The target is an antibiotic biosynthesis monooxygenase from Rhodobacterales: MGKVLLTGTMRCDADEVDAVLSLMAKHERLSQAESGCLSFELWQDELDPCSFHVNEVFRSERDFEAHQERTHSSDWGRVTRHMPRDFTKSTA

The starting binder is an antibody Fv: VH: QVQLQQSGPRLVRPSQTLSLTCAISGDSSTSSKYKWSWIRQSPSRGLEWLGRTLYESSEENKYAVSVESRITVNPDTSRNQFTLQLNSVTPEDTALYYCARERMSPTPEIIFAYWGQGTLVTVSS VL: QSALTQPASVSGSPGQSITISCTGTSSEIRDDNGVHWYQQHPDKAPKVLLYENTKRASGVSSRFSGSKSGNTASLTISGLQAEDQADYHCQSDLYGGGAVFGGGTKLTVL

Predicted complex (target, then binder):
Amino acid sequence: MGKVLLTGTMRCDADEVDAVLSLMAKHERLSQAESGCLSFELWQDELDPCSFHVNEVFRSERDFEAHQERTHSSDWGRVTRHMPRDFTKSTA
Amino acid sequence: QVQLQQSGPRLVRPSQTLSLTCAISGDSSTSSKYKWSWIRQSPSRGLEWLGRTLYESSEENKYAVSVESRITVNPDTSRNQFTLQLNSVTPEDTALYYCARERMSPTPEIIFAYWGQGTLVTVSS
Amino acid sequence: QSALTQPASVSGSPGQSITISCTGTSSEIRDDNGVHWYQQHPDKAPKVLLYENTKRASGVSSRFSGSKSGNTASLTISGLQAEDQADYHCQSDLYGGGAVFGGGTKLTVL
Repeated sequence: MGKVLLTGTMRCDADEVDAVLSLMAKHERLSQAESGCLSFELWQDELDPCSFHVNEVFRSERDFEAHQERTHSSDWGRVTRHMPRDFTKSTA
Repeated sequence: QVQLQQSGPRLVRPSQTLSLTCAISGDSSTSSKYKWSWIRQSPSRGLEWLGRTLYESSEENKYAVSVESRITVNPDTSRNQFTLQLNSVTPEDTALYYCARERMSPTPEIIFAYWGQGTLVTVSS
Repeated sequence: QSALTQPASVSGSPGQSITISCTGTSSEIRDDNGVHWYQQHPDKAPKVLLYENTKRASGVSSRFSGSKSGNTASLTISGLQAEDQADYHCQSDLYGGGAVFGGGTKLTVL
């Protein structure tokens, strides 16, 4: 079917900021290297250090699910899984 | 941390073109869809947004209606900078000119998170 | 060109609370957009103080708060201090792109 888009914001506590920052580059690099990942952007908010934004585009639902499985088992997933997320998933 | 350093002439004659440059340092400026703006400030008009460019494409440039016939904003990715050209200036274009980067956000809000130091440009004969 | 309406000046004594208003048309200040506030000290560029009506930028004291009701946004400074003496600008975004600023308010601490 169509591409899968995921956008939104994850928040951490102030004492978790350094841990999230330390893992962002690897998570972004590995996500961008996935064959079904068309775009992956991850950045800390410039005005709120505890907010982290994503814009993600995947070729298919299957490719998105593969990304979710890799993320779940990664260091990023382990460290950030408890953090509140306000994400919107859509298809184009 | 991103820093914006402005340069350009401080005195311009009426009818000439005002040209300013904003150099970007400290952060990757070319890997994302950052939006870059020019804003000016005068005692009579306060802060006035002039226009915006995306680093990846000038085709999505937006300009304030008040200057849209005279203004051009261009990225220069090879030098990690962007420029303002304002044609046919008059003394009413005398102002303190700022470059700024918009906050990158998943929402469409326009918030000027980083500002250059400002360049006072005087237009007079 | 339009501008959001702010009082030209406001004053207060140390320890008092003051409020600066910012009013626009129904197209400039809406239910679906945010109003942002910038603080500007003399000879300095503006910097973000509040954004999206109520959120404080990193490092901004909780003495600063904001609200929006109808077509009017408000910036409130409680426990006024000498260093709060500055110019304050509100800003929103327009349909179709672009930004609009208020005329600015000079705050004097007496």

The site is an acidic loop, Asp45 to Pro49, with the hydrophobic Leu47 at its centre, beside strands that present Glu41, Trp43 and His53. Binder residues carry H: for the heavy chain or L: for the light, numbered sequentially along each, and target residues have no prefix. All structures and outcomes here are computed, and none has been checked by experiment.

In the starting design, CDR-H3 meets the loop's charges, pairing H:Arg101 with Glu46 and H:Arg103 with Asp45, and reaches the strands through H:Met104 and H:Pro106. The light chain gathers around Leu47 with L:Val48, L:Tyr51 and L:Ser58. This design is the current lead to begin with, and a trial's edits are kept only if they improve on it.

Trial 1 changes H:arginine 103 to aspartate and L:tyrosine 51 to leucine, and ranks far worse. The arginine forms a salt bridge with Asp45 and, like the framework tyrosine, lies against Leu47. The variant has no reliable pose. Placing an acid opposite Asp45 plausibly turns attraction into repulsion, though losing the tyrosine ring may contribute.

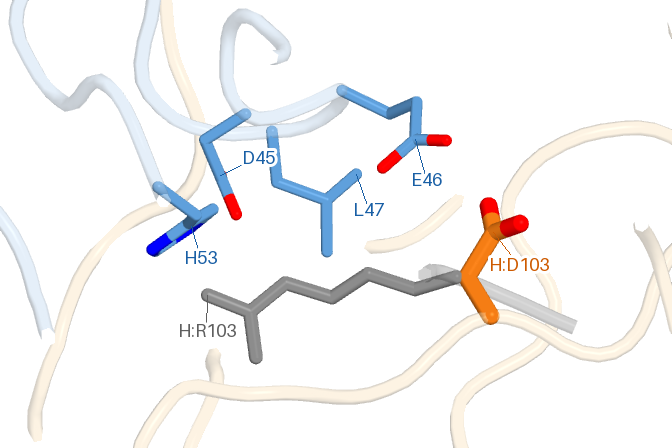
H:arginine 103 to aspartate laid onto the earlier pose, with the old side chain gray, the new one orange, and target residues Asp45, Glu46, Leu47 and His53 blue. Dashes in these pictures mark polar contacts in a single prediction; the text follows the consensus of the predictions, so the two can differ.

Trial 2, H:serine 105 to isoleucine with H:proline 106 to threonine, gives a much poorer predicted binder. In the current lead these CDR-H3 residues face the strands, the serine grazing Trp43 and the proline resting on His53. The edited antibody cannot be placed with confidence. Proline restricts the backbone, so replacing it may cost the loop its shape as well as a contact.

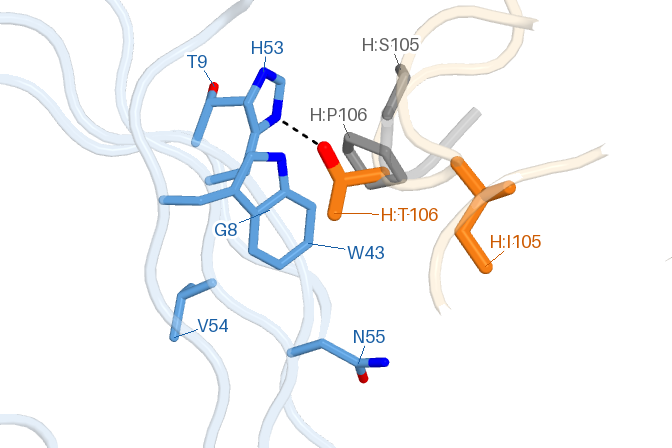
H:serine 105 to isoleucine and H:proline 106 to threonine, near Gly8, Trp43 and His53.

Trial 3 takes H:arginine 103 to alanine and L:serine 58 to glycine. It ranks far worse, with no dependable pose. Alanine brings no opposing charge, but it cannot bridge to Asp45. In CDR-L2, the serine shares a backbone hydrogen bond with Leu47 and touches Pro49, an arrangement that flexible glycine could loosen.

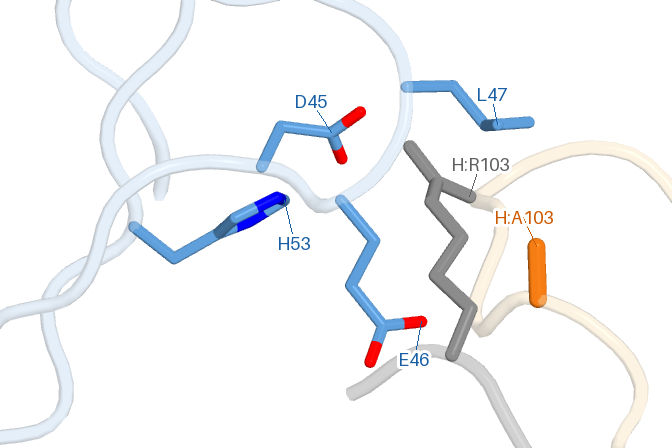
H:arginine 103 to alanine, beside Asp45, Glu46 and Leu47.

With H:arginine 103 to tyrosine and H:methionine 104 to glutamine, trial 4 is a far poorer predicted binder. The methionine lies on Trp43 and makes backbone hydrogen bonds to Trp43 and Glu46. The new contacts are too uncertain to read, but glutamine can offer the same backbone, whereas tyrosine cannot offer arginine's charge. That makes position 103 the likelier cause.

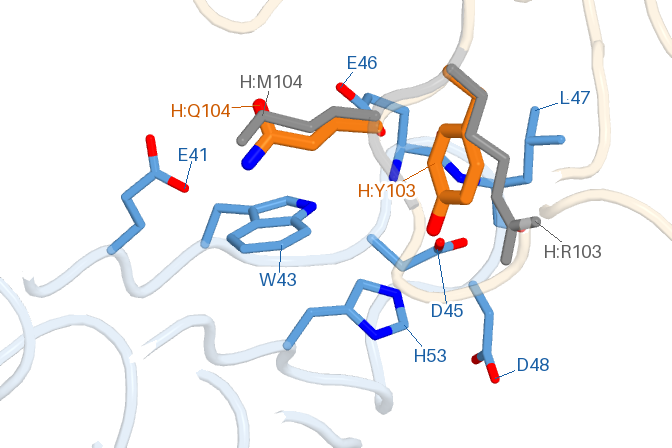
H:arginine 103 to tyrosine and H:methionine 104 to glutamine, laid onto the earlier pose by Trp43, Asp45 and Glu46.

Trial 5 pairs H:tyrosine 34 to leucine with L:alanine 57 to glutamate, and ranks much worse. The tyrosine, in CDR-H1, only brushes Glu46, and the alanine, in CDR-L2, only brushes Leu47. Such faint contacts hardly explain why no clear pose emerges. One possibility is that the acidic loop repels the added glutamate.

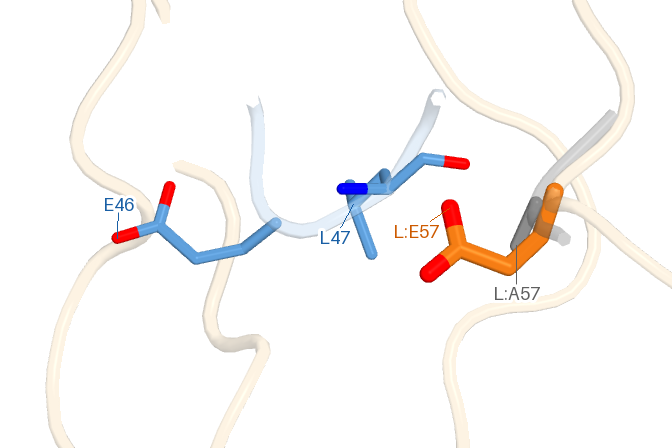
L:alanine 57 to glutamate, laid onto the earlier pose next to Glu46 and Leu47.

In trial 6, H:serine 105 to aspartate and H:proline 106 to arginine make a far poorer predicted binder. Two compact, neutral residues by Trp43 and His53 become charged, and the complex is no longer modelled convincingly. Charged groups are costly to strip of water, which may make them a bad fit against these rings.

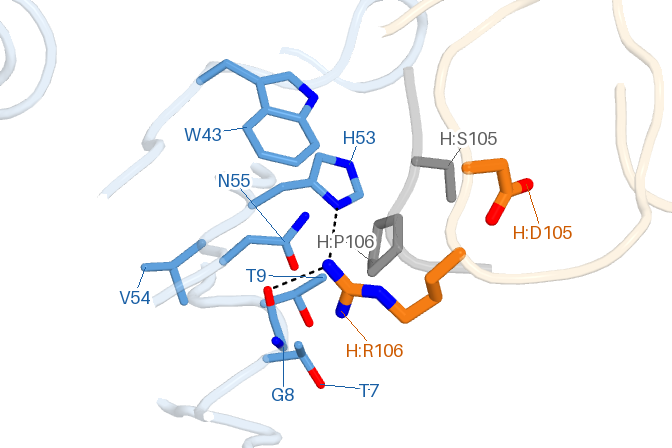
H:serine 105 to aspartate and H:proline 106 to arginine, with Gly8, Trp43 and His53.

Trial 7 changes H:serine 105 to isoleucine and L:serine 58 to methionine, and ranks about the same, so neither edit is kept. Where the serine skims Trp43, isoleucine settles against His53. Methionine preserves both the Pro49 contact and the bond to Leu47, as suits a bond made between backbones. Since isoleucine is tolerated here, the proline edit becomes the main suspect in trial 2.

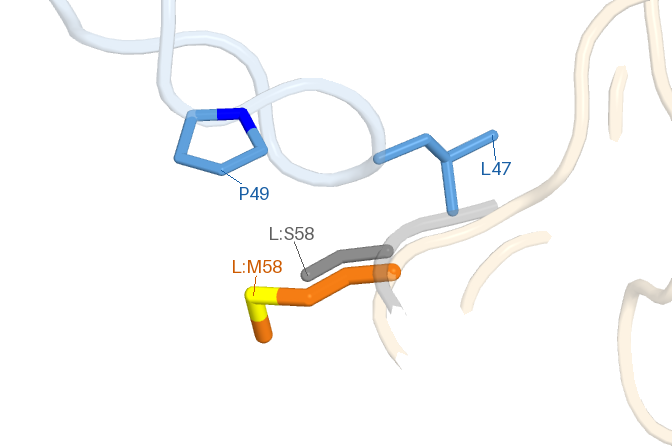
L:serine 58 to methionine, alongside Leu47 and Pro49.

Trial 8 combines H:arginine 101 to tyrosine with H:arginine 103 to lysine, and the result ranks far worse. The arginines that pair with Glu46 and Asp45 go together, leaving no trustworthy pose. Lysine is still positive, but it lacks arginine's reach and its flat, hydrogen-bonding head. Either edit, or both, could account for the drop.

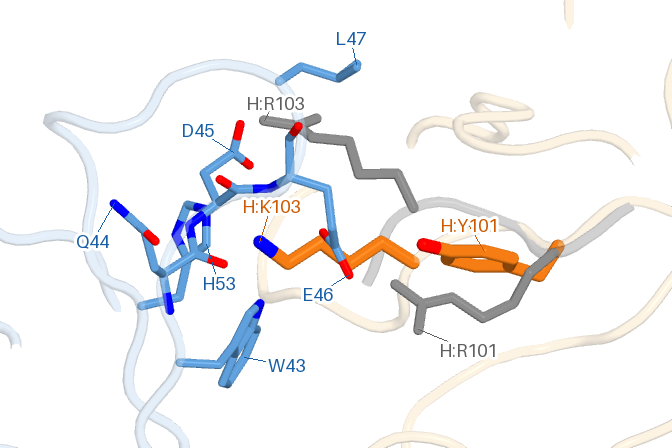
H:arginine 101 to tyrosine and H:arginine 103 to lysine, laid onto the earlier pose by Asp45, Glu46 and Leu47.

Trial 9, H:tyrosine 34 to methionine and L:serine 58 to threonine, leaves the ranking essentially unchanged and the current lead in place. Methionine makes no lasting contact, so the tyrosine's light touch on Glu46 seems dispensable. Threonine keeps the backbone bond with Leu47 and adds a hydrogen bond to that residue's backbone, but no longer leans on Pro49.

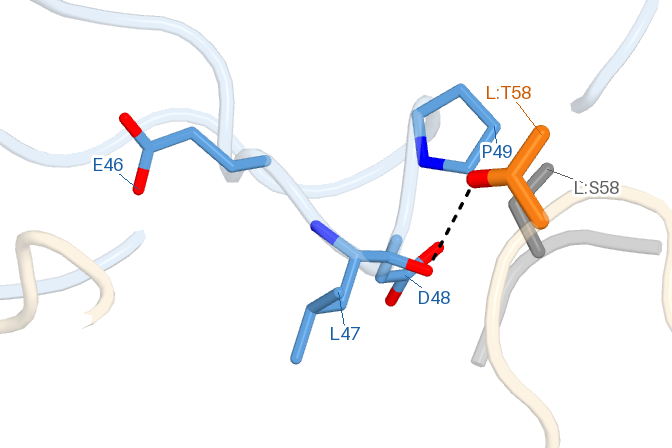
L:serine 58 to threonine, by the target loop from Glu46 to Pro49.

Trial 10 takes H:serine 105 to tyrosine and L:alanine 57 to phenylalanine, producing a much poorer predicted binder. Small residues that just reach Trp43 and Leu47 give way to aromatic rings, and the antibody finds no well-defined position. Crowding at one site or both is a reasonable guess.

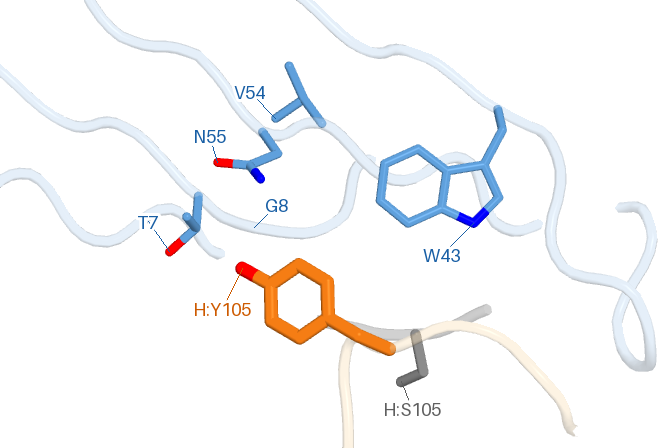
H:serine 105 to tyrosine, near Gly8, Trp43, Val54 and Asn55.

H:arginine 103 to asparagine and L:alanine 57 to valine make up trial 11, which ranks far worse. Asparagine is polar but short and neutral, so it cannot replace the salt bridge to Asp45 and probably covers less of Leu47. Without a credible pose, there is no telling how valine alters the alanine's slight contact with that leucine.

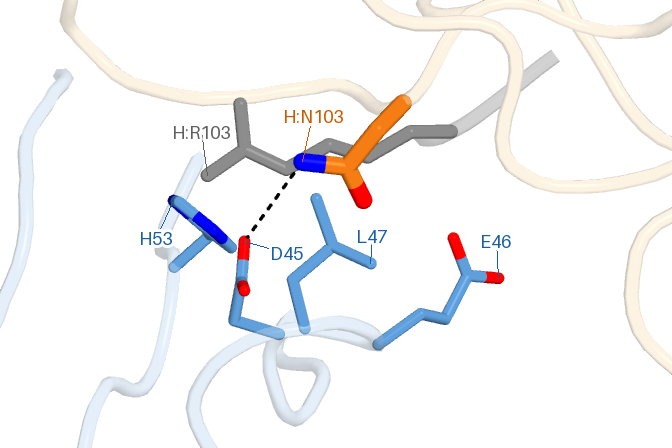
H:arginine 103 to asparagine, with Asp45, Glu46 and Leu47.

Trial 12 changes L:tyrosine 51 to isoleucine and L:alanine 57 to serine. It ranks roughly level with the current lead and is set aside. Isoleucine takes over the tyrosine's packing against Leu47, so a ring appears optional, and serine hydrogen-bonds to the leucine's backbone. Elsewhere, H:Ile111 and H:Ala113 join in around Leu47, but H:Tyr114 leaves Glu46 and L:Lys55 approaches the similarly charged Arg11. The gains and costs may cancel.

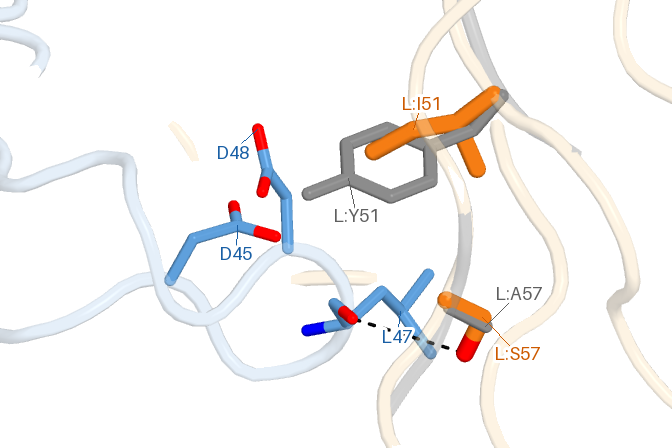
L:tyrosine 51 to isoleucine and L:alanine 57 to serine, with the old binder laid onto the new pose near Asp45, Leu47 and Asp48.

Trial 13, H:tyrosine 114 to asparagine with L:tyrosine 51 to phenylalanine, is about as good a predicted binder as the current lead, which stays. Phenylalanine still sits against Leu47, suggesting that the hydroxyl matters little. At the end of CDR-H3, asparagine gives up the tyrosine's contact with Glu46, while H:Arg103 and H:Ala113 now touch that glutamate and perhaps compensate.

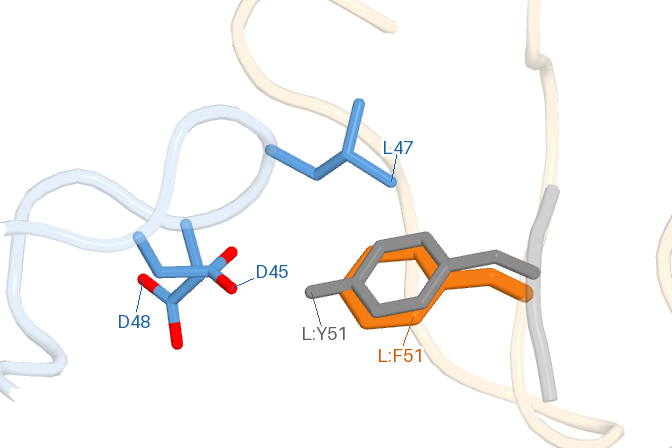
L:tyrosine 51 to phenylalanine, beside Asp45, Leu47 and Asp48.

Trial 14 changes H:methionine 104 to valine and L:alanine 57 to phenylalanine, and ranks worse. Valine keeps the backbone bonds and the Trp43 contact and also presses on Glu46, while phenylalanine and H:Ile111 both close in on Leu47. These added contacts do not explain the decline. The pose does survive phenylalanine, however, which hints that the tyrosine at H:105 contributes to the larger fall in trial 10.

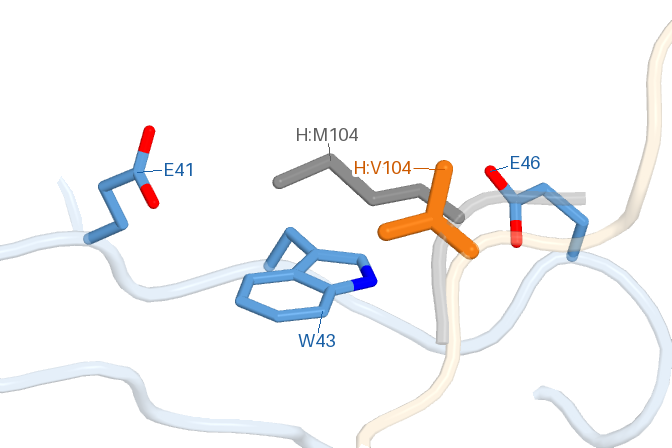
H:methionine 104 to valine, among Glu41, Trp43 and Glu46.

In trial 15, H:arginine 103 to glycine and L:tyrosine 51 to phenylalanine yield a far poorer predicted binder. Glycine removes the whole side chain that spans Asp45 and Leu47, and the pose becomes unreliable. The same phenylalanine keeps its Leu47 contact in trial 13, so the evidence points to the missing arginine.

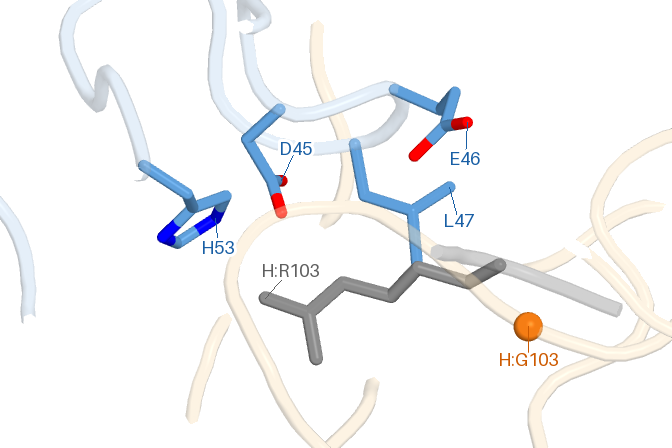
H:arginine 103 to glycine, laid onto the earlier pose beside Asp45, Glu46 and Leu47.

Trial 16 pairs H:arginine 103 to asparagine with L:alanine 57 to isoleucine, and ranks much worse. As in trial 11, Asp45 loses its partner and no firm pose results. A larger hydrophobic residue next to Leu47 apparently cannot make up the difference.

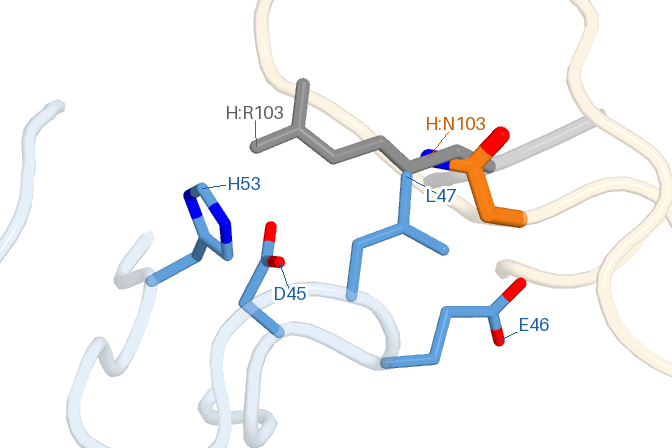
H:arginine 103 to asparagine, shown with Asp45, Leu47 and His53.

Trial 17 takes H:methionine 104 to glutamine and H:tyrosine 114 to arginine. It ranks better and becomes the current lead. Where tyrosine simply rests on Glu46, arginine forms a salt bridge, a natural match for this acidic loop. Glutamine retains the packing and backbone bond with Trp43 but loses the bond to Glu46. New packing also appears, with H:Lys33 on Trp43, H:Ser105 on His53 and H:Ala113 on Glu46. The salt bridge is an appealing explanation, although the effects of the two edits cannot be separated.

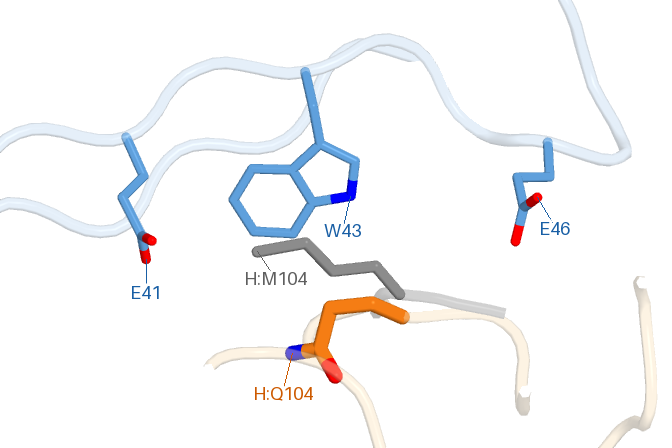
H:methionine 104 to glutamine, near Glu41, Trp43 and Glu46.

From that design, trial 18 changes H:glutamine 104 to histidine and L:alanine 57 to proline. This is a better predicted binder, and both edits are kept. Histidine holds on to Trp43 as glutamine does and adds a hydrogen bond to Glu41. Proline fits against Leu47, which alanine scarcely reaches, while H:Lys33 loses its contact with Trp43. The gain could come from the new polar bond, from snugger packing around the leucine, or from both.

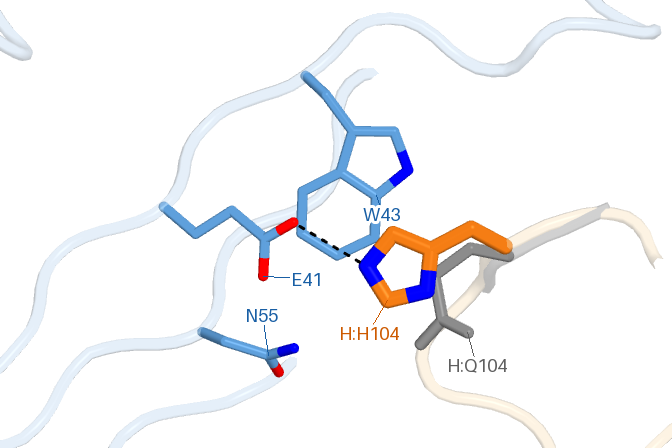
H:glutamine 104 to histidine, with Glu41, Trp43 and Asn55.

The design from trial 18 is the best overall, differing from the start at H:His104, H:Arg114 and L:Pro57. It ranks far better than the start, and its predicted interface is moderately confident.

Its sequence is: VH: QVQLQQSGPRLVRPSQTLSLTCAISGDSSTSSKYKWSWIRQSPSRGLEWLGRTLYESSEENKYAVSVESRITVNPDTSRNQFTLQLNSVTPEDTALYYCARERHSPTPEIIFARWGQGTLVTVSS VL: QSALTQPASVSGSPGQSITISCTGTSSEIRDDNGVHWYQQHPDKAPKVLLYENTKRPSGVSSRFSGSKSGNTASLTISGLQAEDQADYHCQSDLYGGGAVFGGGTKLTVL

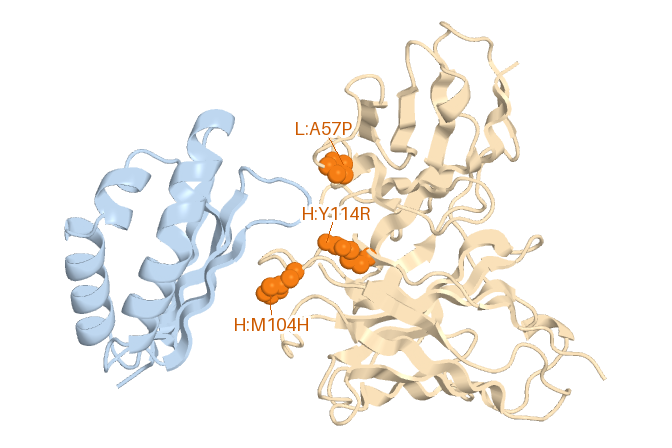
The whole final complex, with the target pale blue, the binder pale orange, and side chains that differ from the start as orange spheres.

The predictions favor a binder that meets the acidic loop with arginines: H:Arg103 for Asp45, and H:Arg101 and H:Arg114 for Glu46. The case is strongest for H:Arg103, since every variant lacking it ranks far worse, although each carries a second edit. Leu47 suits a hydrophobic surround, supplied by L:Val48, L:Tyr51 and L:Pro57. Phenylalanine or isoleucine can also serve at L:51, and the backbone bond from L:58 persists with serine, methionine or threonine.

On the strands, the favored residue at H:104 lies against Trp43 and offers a polar group to Glu41, as histidine does, and in the best design H:Lys33 also forms a salt bridge with that glutamate. H:Pro106 fits against Gly8, Trp43 and His53, with serine or isoleucine tolerated at H:105. As far as paired edits can show, the predictions argue against removing the arginines or that proline, adding acids near this already acidic site, or putting a bulky aromatic ring at H:105 or L:57.